# Mutating a minibinder against a DUF5688 family protein

The target was a DUF5688 family protein from Bacillota.

Target sequence: MRIDEYIVPENVIPIIRNKQVLEGMPENTPFVKKEDLVVLFRIEIPSVTEDQISLIQVTDEIMESWGMSVQDIYEKSLKNMQERDYIKIYTMDSVISSMMFGTEEQEVSENVLEQIENPFLVVTSKNHINGAVGILDTDKLREISEMIGDDLYILPSSIHECATRFAA

Starting binder: GPMKALIALLKQTAEELKDGDVEENAIIESLLDELEDLAKLVEKYEKEGDKKQLQKAKKAFVKVAHDIIQRLFMKQIKKEIDEALN

In silico complex, binder last:
């Protein structure tokens, strides 16, 4: 398997970090600033083992080879994330139960939300890795806001997940 | 185990977010005590093989843990808002 065949814009996923991370990064690192956070870009490469994913940092040189600006890569990475259904939104109870007792997590739906008096949700990825980028999936967050009929207040709790609640 | 790890994390977070709202601090402390008791009940019923009481204890544990997390989340939001106003 050749790694270079995976170095294409279609395999780019965003990651999110504290802005202070930029101080330790090479000068050729593209990023998008979001207040106290920065969005960086990684290329996901499947490893020869099923359990591993290799990540390659997108650099200025890689972007230029694709003829893409930072804004182009940002938009492409969000589209890739959405097309892959990368972000999952679960009920808090199901996440706690899964972590403690091994039960399956319950993805949010209109039926599930109707049964919850004060919805408190977890925005994460399927494998609970890099899930904080879910704050960038505005289409999915809008879907949830519309189901609840109210705005969301979102707090990143780690690089792997965000907690959210509707504003009362 | 995972219950003890969660309880330790929530206790640490509660201490870090402790503020001037004495009543809310006391409620969170009381909920943390209840969470410890529920963890013991889960372990007890698991050893005894009482499937009905075990499921009831697990459900209660999840509910109390959720309540603590939600209260700590609201404290963090309040802290963020207060810092933005200064």
């Amino acid at each position: 398997m050749r790694i270079d065949e995976y170095i294409v814009p279609e395999n780019v996923i965003p990651i999110i970090r504290n802005k202070q991370v930029l101080e330790g990064m090479p000068e050729n690192t593209p990023f998008v600033k979001k207040e106290d956070l920065v969005v960086l870009f990684r290329i996901e490469i499947p490893s020869v083992t099923e359990d591993q994913i290799s990540l390659i940092q997108v650099t200025d040189e890689i972007m230029e080879s694709w003829g893409m600006s930072v804004q182009d890569i940002y938009e492409k990475s969000l589209k890739n994330m959405q097309e892959r259904d990368y972000i999952k939104i679960y009920t808090m109870d199901s996440v706690i139960s899964s972590m403690m007792f091994g039960t399956e997590e319950q993805e949010v739906s209109e039926n599930v939300l109707e049964q919850i008096e004060n919805p408190f949700l977890v925005v994460t990825s399927k494998n609970h890795i890099n899930g904080a980028v879910g704050i960038l999936d505005t289409d999915k967050l809008r879907e949830i806001s519309e189901m609840i009929g109210d705005d969301l207040y979102i707090l990143p709790s780690s690089i792997h997940e965000c907690a959210t609640r509707f504003a009362a | 185990g995972p219950m003890k790890a969660l309880i330790a994390l929530l206790k640490q977070t509660a201490e870090e977010l402790k503020d001037g709202d004495v009543e809310e601090n006391a409620i969170i402390e009381s909920l943390l005590d209840e969470l410890e008791d529920l963890a013991k009940l889960v372990e007890k019923y698991e050893k005894e093989g009482d499937k009905k009481q075990l499921q009831k204890a697990k459900k209660a544990f999840v509910k109390v843990a959720h309540d603590i997390i939600q209260r700590l989340f609201m404290k963090q939001i309040k802290k963020e808002i207060d810092e933005a106003l200064n």

Every structure and binding outcome described here was computed rather than measured.

## His66Trp/Phe73Trp

The first candidate changed two residues on the binder's third helix. His66 had touched target Met92, Asp93 and Phe120, hydrogen-bonding to the aspartate, while Phe73 lay against target Phe120, Leu155, Ala163 and Thr164. By the model's reckoning, this was a far weaker binder than the starting design. No reliable complex emerged; perhaps one or both indoles were too large.

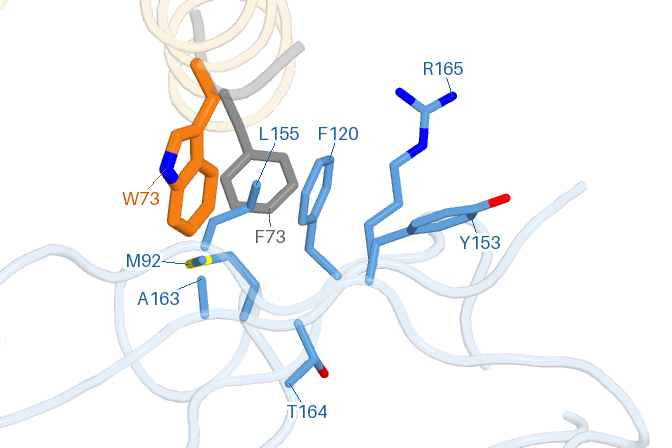
Phe73Trp near target Phe120, Tyr153 and Leu155, with the old side chain gray, the new one orange and target residues blue. Only one of the repeated predictions is pictured each time, with dashes for its possible hydrogen bonds; a bond that most other predictions lack is treated as absent in the text.

## Lys58Met/Ile77Asn

On the same helix, Lys58 had rested on target Phe101, and Ile77 on target Tyr153. According to the prediction, this candidate bound far worse than the starting design. It could not be placed confidently. Putting a polar amide at a hydrophobic contact was a plausible cause, although Lys58Met may have contributed.

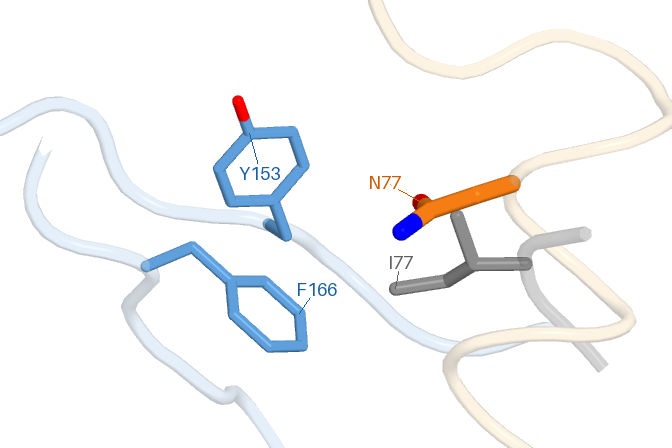
Ile77Asn beside target Tyr153 and Phe166.

## His66Thr/Gln76Arg

Threonine replaced the histidine facing target Met92, Asp93 and Phe120, and arginine replaced Gln76, which touched target Leu155. Binding probably improved, and this candidate became the working design.

Thr66 touched only target Met92, which binder Ile69 no longer reached, and Arg76 stayed against target Leu155. The histidine's hydrogen bond therefore seemed dispensable, though neither mutation could be credited alone.

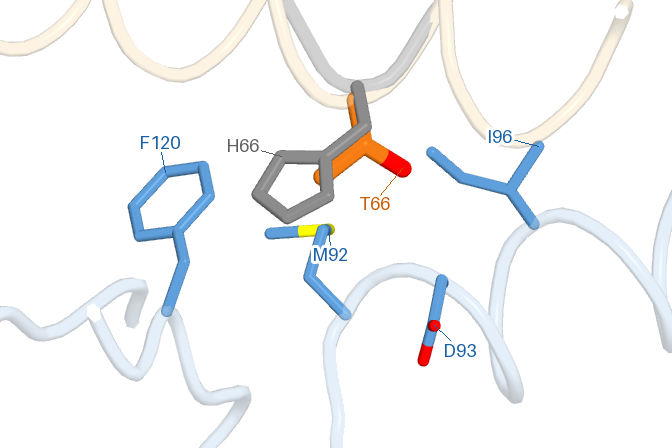
His66Thr among target Met92, Asp93, Ile96 and Phe120.

## Thr66Leu/Ile69Trp

Two neighbors on helix 3 were enlarged: Thr66, against target Met92, and Ile69, against target Ile96 and Phe120. The change badly hurt predicted binding. The model found no convincing arrangement, possibly because the middle of the interface had become crowded.

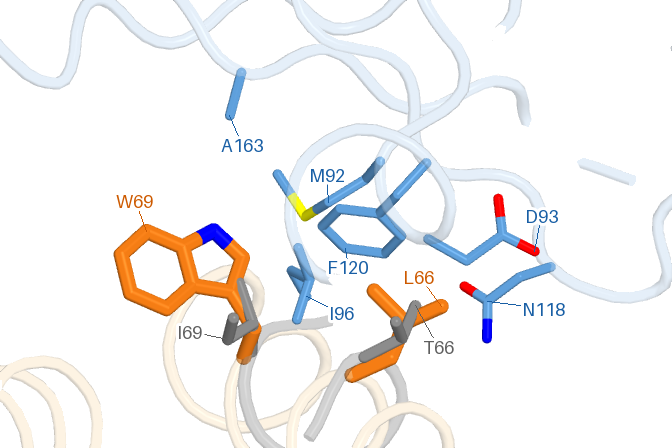
Thr66Leu/Ile69Trp near target Met92, Ile96 and Phe120.

## Lys4Ala/Gln70Ser

Lys4, on helix 1, had no persistent target contact, whereas Gln70, on helix 3, lay against target Phe120 and Arg165. The model judged this candidate a weaker binder than the working design. Ala4 remained uninvolved, and Ser70 kept the phenylalanine contact while trading packing against the arginine for a hydrogen bond. These contacts did not clearly explain the loss.

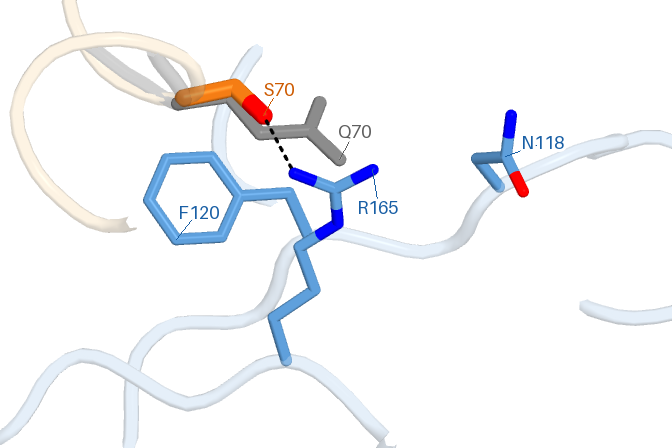
Gln70Ser beside target Asn118, Phe120 and Arg165.

## Leu6Ile/Gln70Tyr

Leu6, on helix 1, had touched target Met100, and Gln70 target Phe120 and Arg165. The candidate was predicted to bind far worse than the working design. Both replacements kept their partners, and Tyr70 added a hydrogen bond to the arginine, but binder Thr66 lost target Met92. That hinted at shifted packing without accounting for so large a decline.

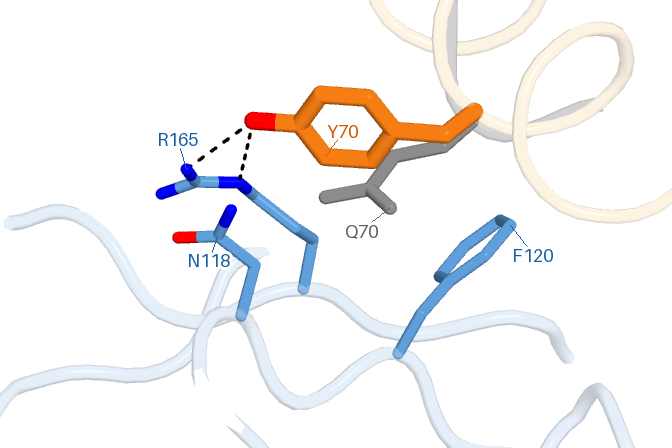
Gln70Tyr beside target Asn118, Phe120 and Arg165.

## Gln70Ser

Here the glutamine against target Phe120 and Arg165 was shortened on its own. Binding probably persisted about unchanged, and the working design was retained. Serine again touched the phenylalanine and hydrogen-bonded to the arginine, apparently an even trade. This implicated Lys4Ala, alone or in combination, in the earlier loss.

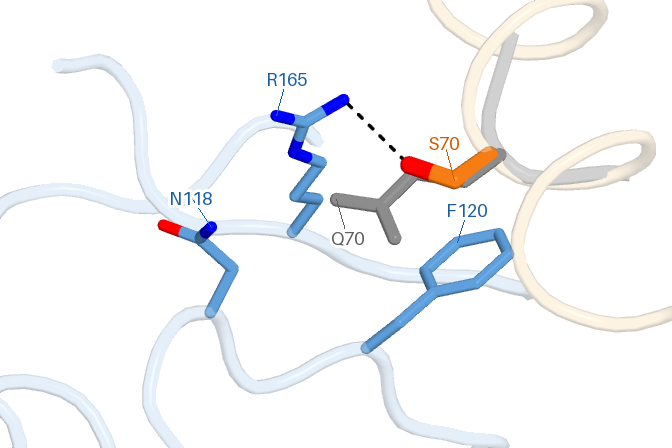
Gln70Ser with target Asn118, Phe120 and Arg165.

## Val42Trp/Thr66Phe

Val42, on helix 2, had only grazed target Phe101, while Thr66 sat against target Met92. Making both aromatic severely hurt modelled binding. No dependable binding mode remained, and excess bulk at either site could have been responsible.

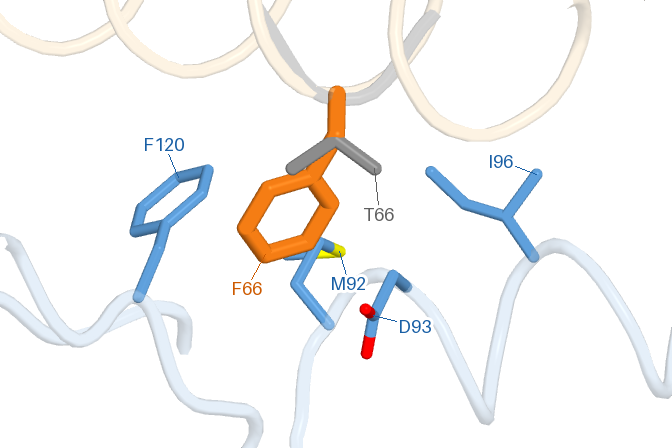
Thr66Phe, laid onto the earlier design's pose, near target Met92, Asp93, Ile96 and Phe120.

## Val22Lys/Gln70Ser

Val22, on helix 2, had no lasting target contact; Gln70 touched target Phe120 and Arg165. By the model's estimate, this was a weaker binder than the working design. Lys22 made no regular contact either, and Ser70 behaved as before. Since serine alone had been neutral, suspicion fell on the lysine, which may have disturbed the binder's own fold.

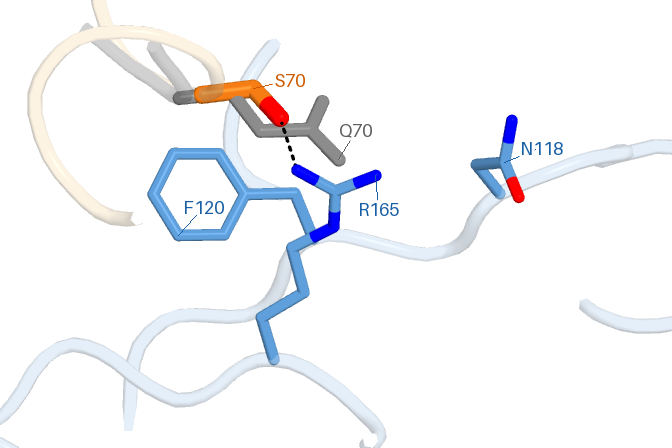
Gln70Ser near target Asn118, Phe120 and Arg165.

## Phe61Tyr/Met74Arg

On helix 3, Phe61 had lain against target Met100 and Phe101, and Met74 against target Arg165. In the prediction, this candidate bound about as well as the working design, and it was not adopted. Tyr61 kept both partners, while Arg74 merely brushed target Asn118. Retaining an aromatic ring at position 61 probably preserved the packing there.

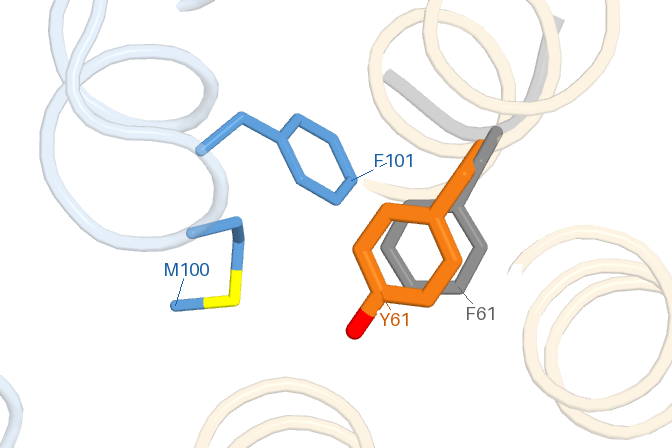
Phe61Tyr beside target Met100 and Phe101.

## Pro2Lys/Ala65Leu

Pro2, at the start of helix 1, had touched target Met100, and Ala65, on helix 3, target Ile96. Binding probably deteriorated sharply. The binder's placement became uncertain. Alanine lets a helix approach closely, so leucine may have held it away, though losing the proline could also have mattered.

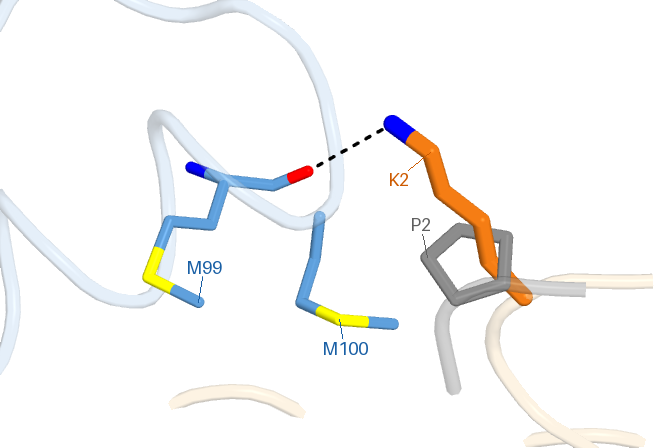
Pro2Lys near target Met99 and Met100.

## Val42Ala/Glu80Met

Both residues had been peripheral, Val42 skimming target Phe101 and Glu80, late in helix 3, skimming target Leu155. The change greatly hurt computed binding. No trustworthy complex was obtained, and such marginal original contacts offered no explanation.

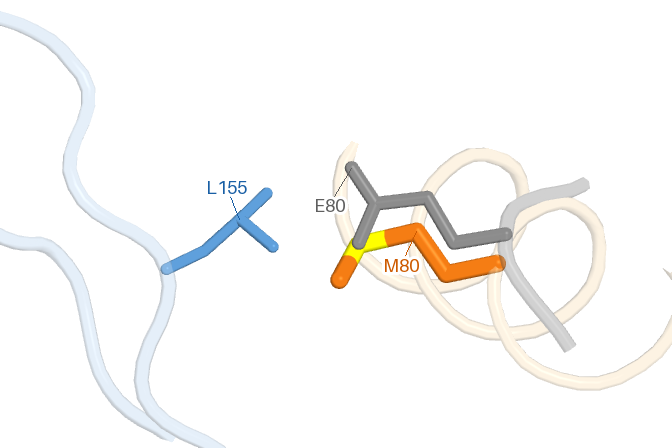
Glu80Met beside target Leu155.

## Phe61Tyr/Phe73Gly

Phe61 had touched target Met100 and Phe101, while Phe73 nestled among target Phe120, Tyr153, Leu155 and Ala163. The model rated this candidate a weaker binder than the working design. Tyr61 again held its contacts, but Gly73 scarcely reached target Leu155. Glycine was the likelier culprit, since it removed a well-packed ring and tends to destabilize helices.

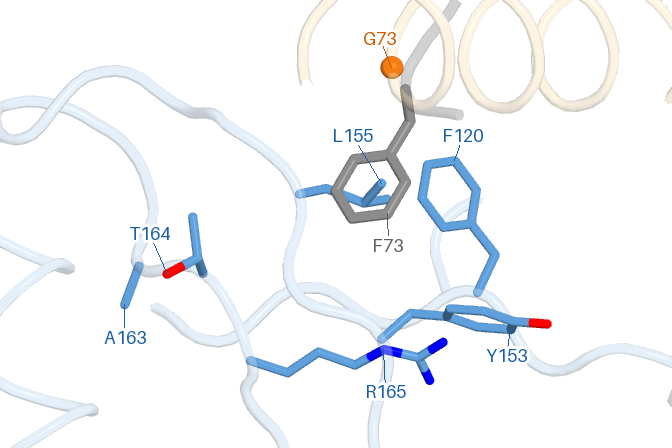
Phe73Gly among target Phe120, Tyr153, Leu155 and Ala163.

## Leu6Phe/Ile69Lys

Leu6 had reached only target Met100, and Ile69 lay on target Ile96 and Phe120. According to the prediction, this candidate bound better than the working design, and both mutations were carried forward.

Phe6 spread across target Ile96, Met99 and Met100, Lys69 lay against target Met92, and binder Val62 lost target Ile96. The ring plausibly covered more hydrophobic surface, while lysine could pack with its methylenes and leave its charge exposed. Their contributions were not separated.

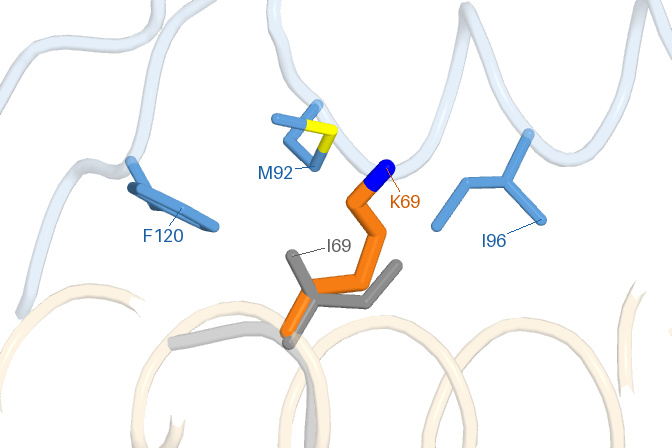
Ile69Lys near target Met92, Ile96 and Phe120.

## Glu80Ile

This single mutation replaced the glutamate that had just skimmed target Leu155. Binding probably improved, making this the working design. Ile80 now packed against that leucine, suggesting that a nonpolar side chain suited it better than a carboxylate. Elsewhere, binder Gln70 gained a hydrogen bond to target Arg165, and binder Met74 reached target Tyr153.

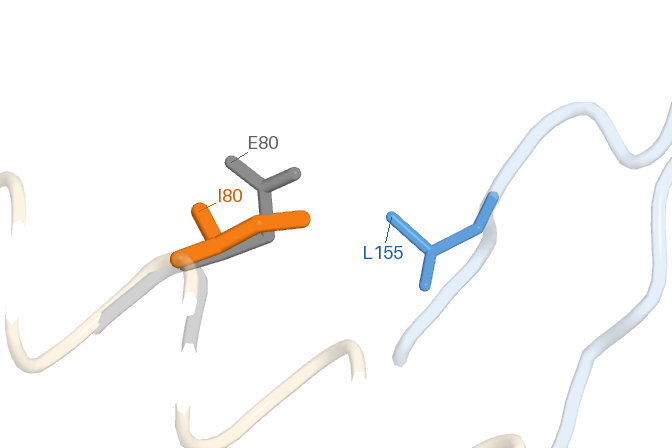
Glu80Ile beside target Leu155.

## Thr66Asn/Ile77Val

Thr66 had touched target Met92, and Ile77 target Tyr153 and Leu155. The pair of mutations was expected to hurt binding severely. The model settled on no clear orientation. Added bulk was an unlikely explanation here; asparagine may have been too polar, or valine too short.

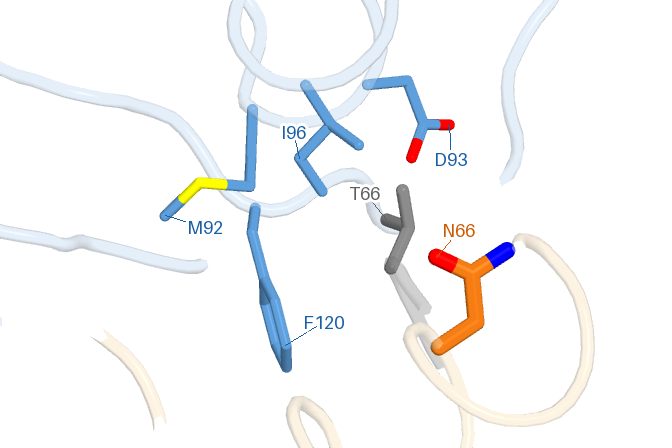
Thr66Asn among target Met92, Asp93, Ile96 and Phe120.

## Ile77Thr/Ile80Leu

Both isoleucines had rested on target Leu155, with Ile77 also touching target Tyr153. By the model's reckoning, this candidate was a weaker binder than the working design. Thr77 kept only the tyrosine, and Leu80 hardly reached the leucine. Binder Lys69 lost a contact it had by then made with target Ile96, and the recent gains at binder Gln70 and Met74 disappeared. Looser hydrophobic packing may have propagated along the helix.

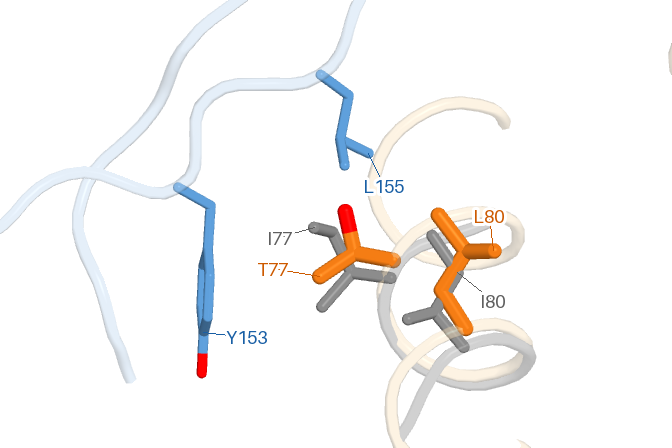
Ile77Thr/Ile80Leu beside target Tyr153 and Leu155.

## Phe61Ile/Ala65Phe

Phe61 had contacted target Met100 and Phe101, and Ala65 target Ile96. The prediction had this candidate binding far worse than the working design. Ile61 kept only the methionine, Phe65 met target Met92, Asp93 and Ile96, and the binder sat differently. A ring in place of alanine may have forced that shift.

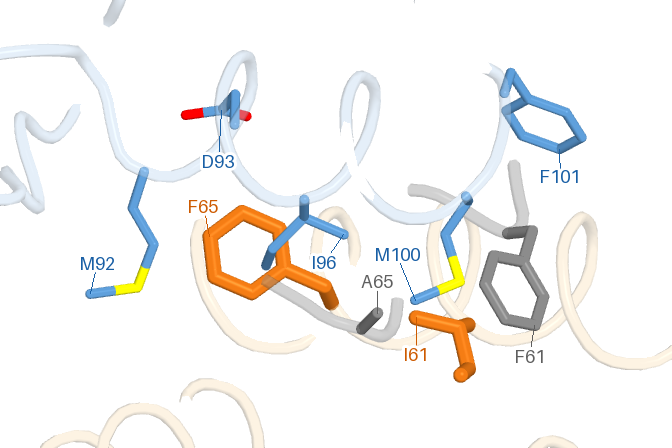
Phe61Ile/Ala65Phe near target Met92, Ile96, Met100 and Phe101.

## The final design and what the target wanted

The best design carried Leu6Phe/His66Thr/Ile69Lys/Gln76Arg/Glu80Ile. Its interface was confidently modelled, and it was predicted to bind far better than the starting design.

Final binder: GPMKAFIALLKQTAEELKDGDVEENAIIESLLDELEDLAKLVEKYEKEGDKKQLQKAKKAFVKVATDIKQRLFMKRIKKIIDEALN

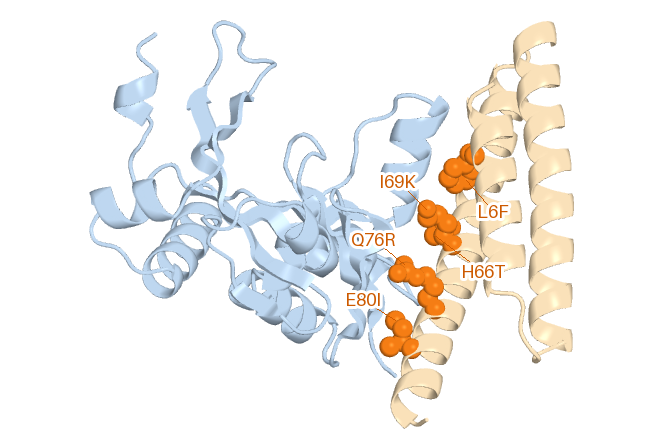
The final complex, with the target pale blue, the binder pale orange and the mutated side chains as orange spheres.

The predictions favored a largely hydrophobic face on helix 3, supported by helix 1. Aromatic rings at binder positions 6 and 61 suited the target helix around Met100, assisted by binder Met3, Lys58 and Val62. Over the target's strands, the preference was for phenylalanine at 73 and isoleucines at 77 and 80, all touching target Leu155. Binder Gln70 and Arg76 added hydrogen bonds to target Arg165 and the backbone of target Pro156, respectively.

Between these patches, the model favored a small Ala65, a compact Thr66 and a flexible Lys69 over target Met92 and Ile96. It argued against bulky replacements at 65 and 66, tryptophan at 69 or 73, glycine at 73, and shorter or polar residues at 77, although each warning came from paired mutations. Even binder Lys4 and Val22, without consistent target contacts, seemed best left alone.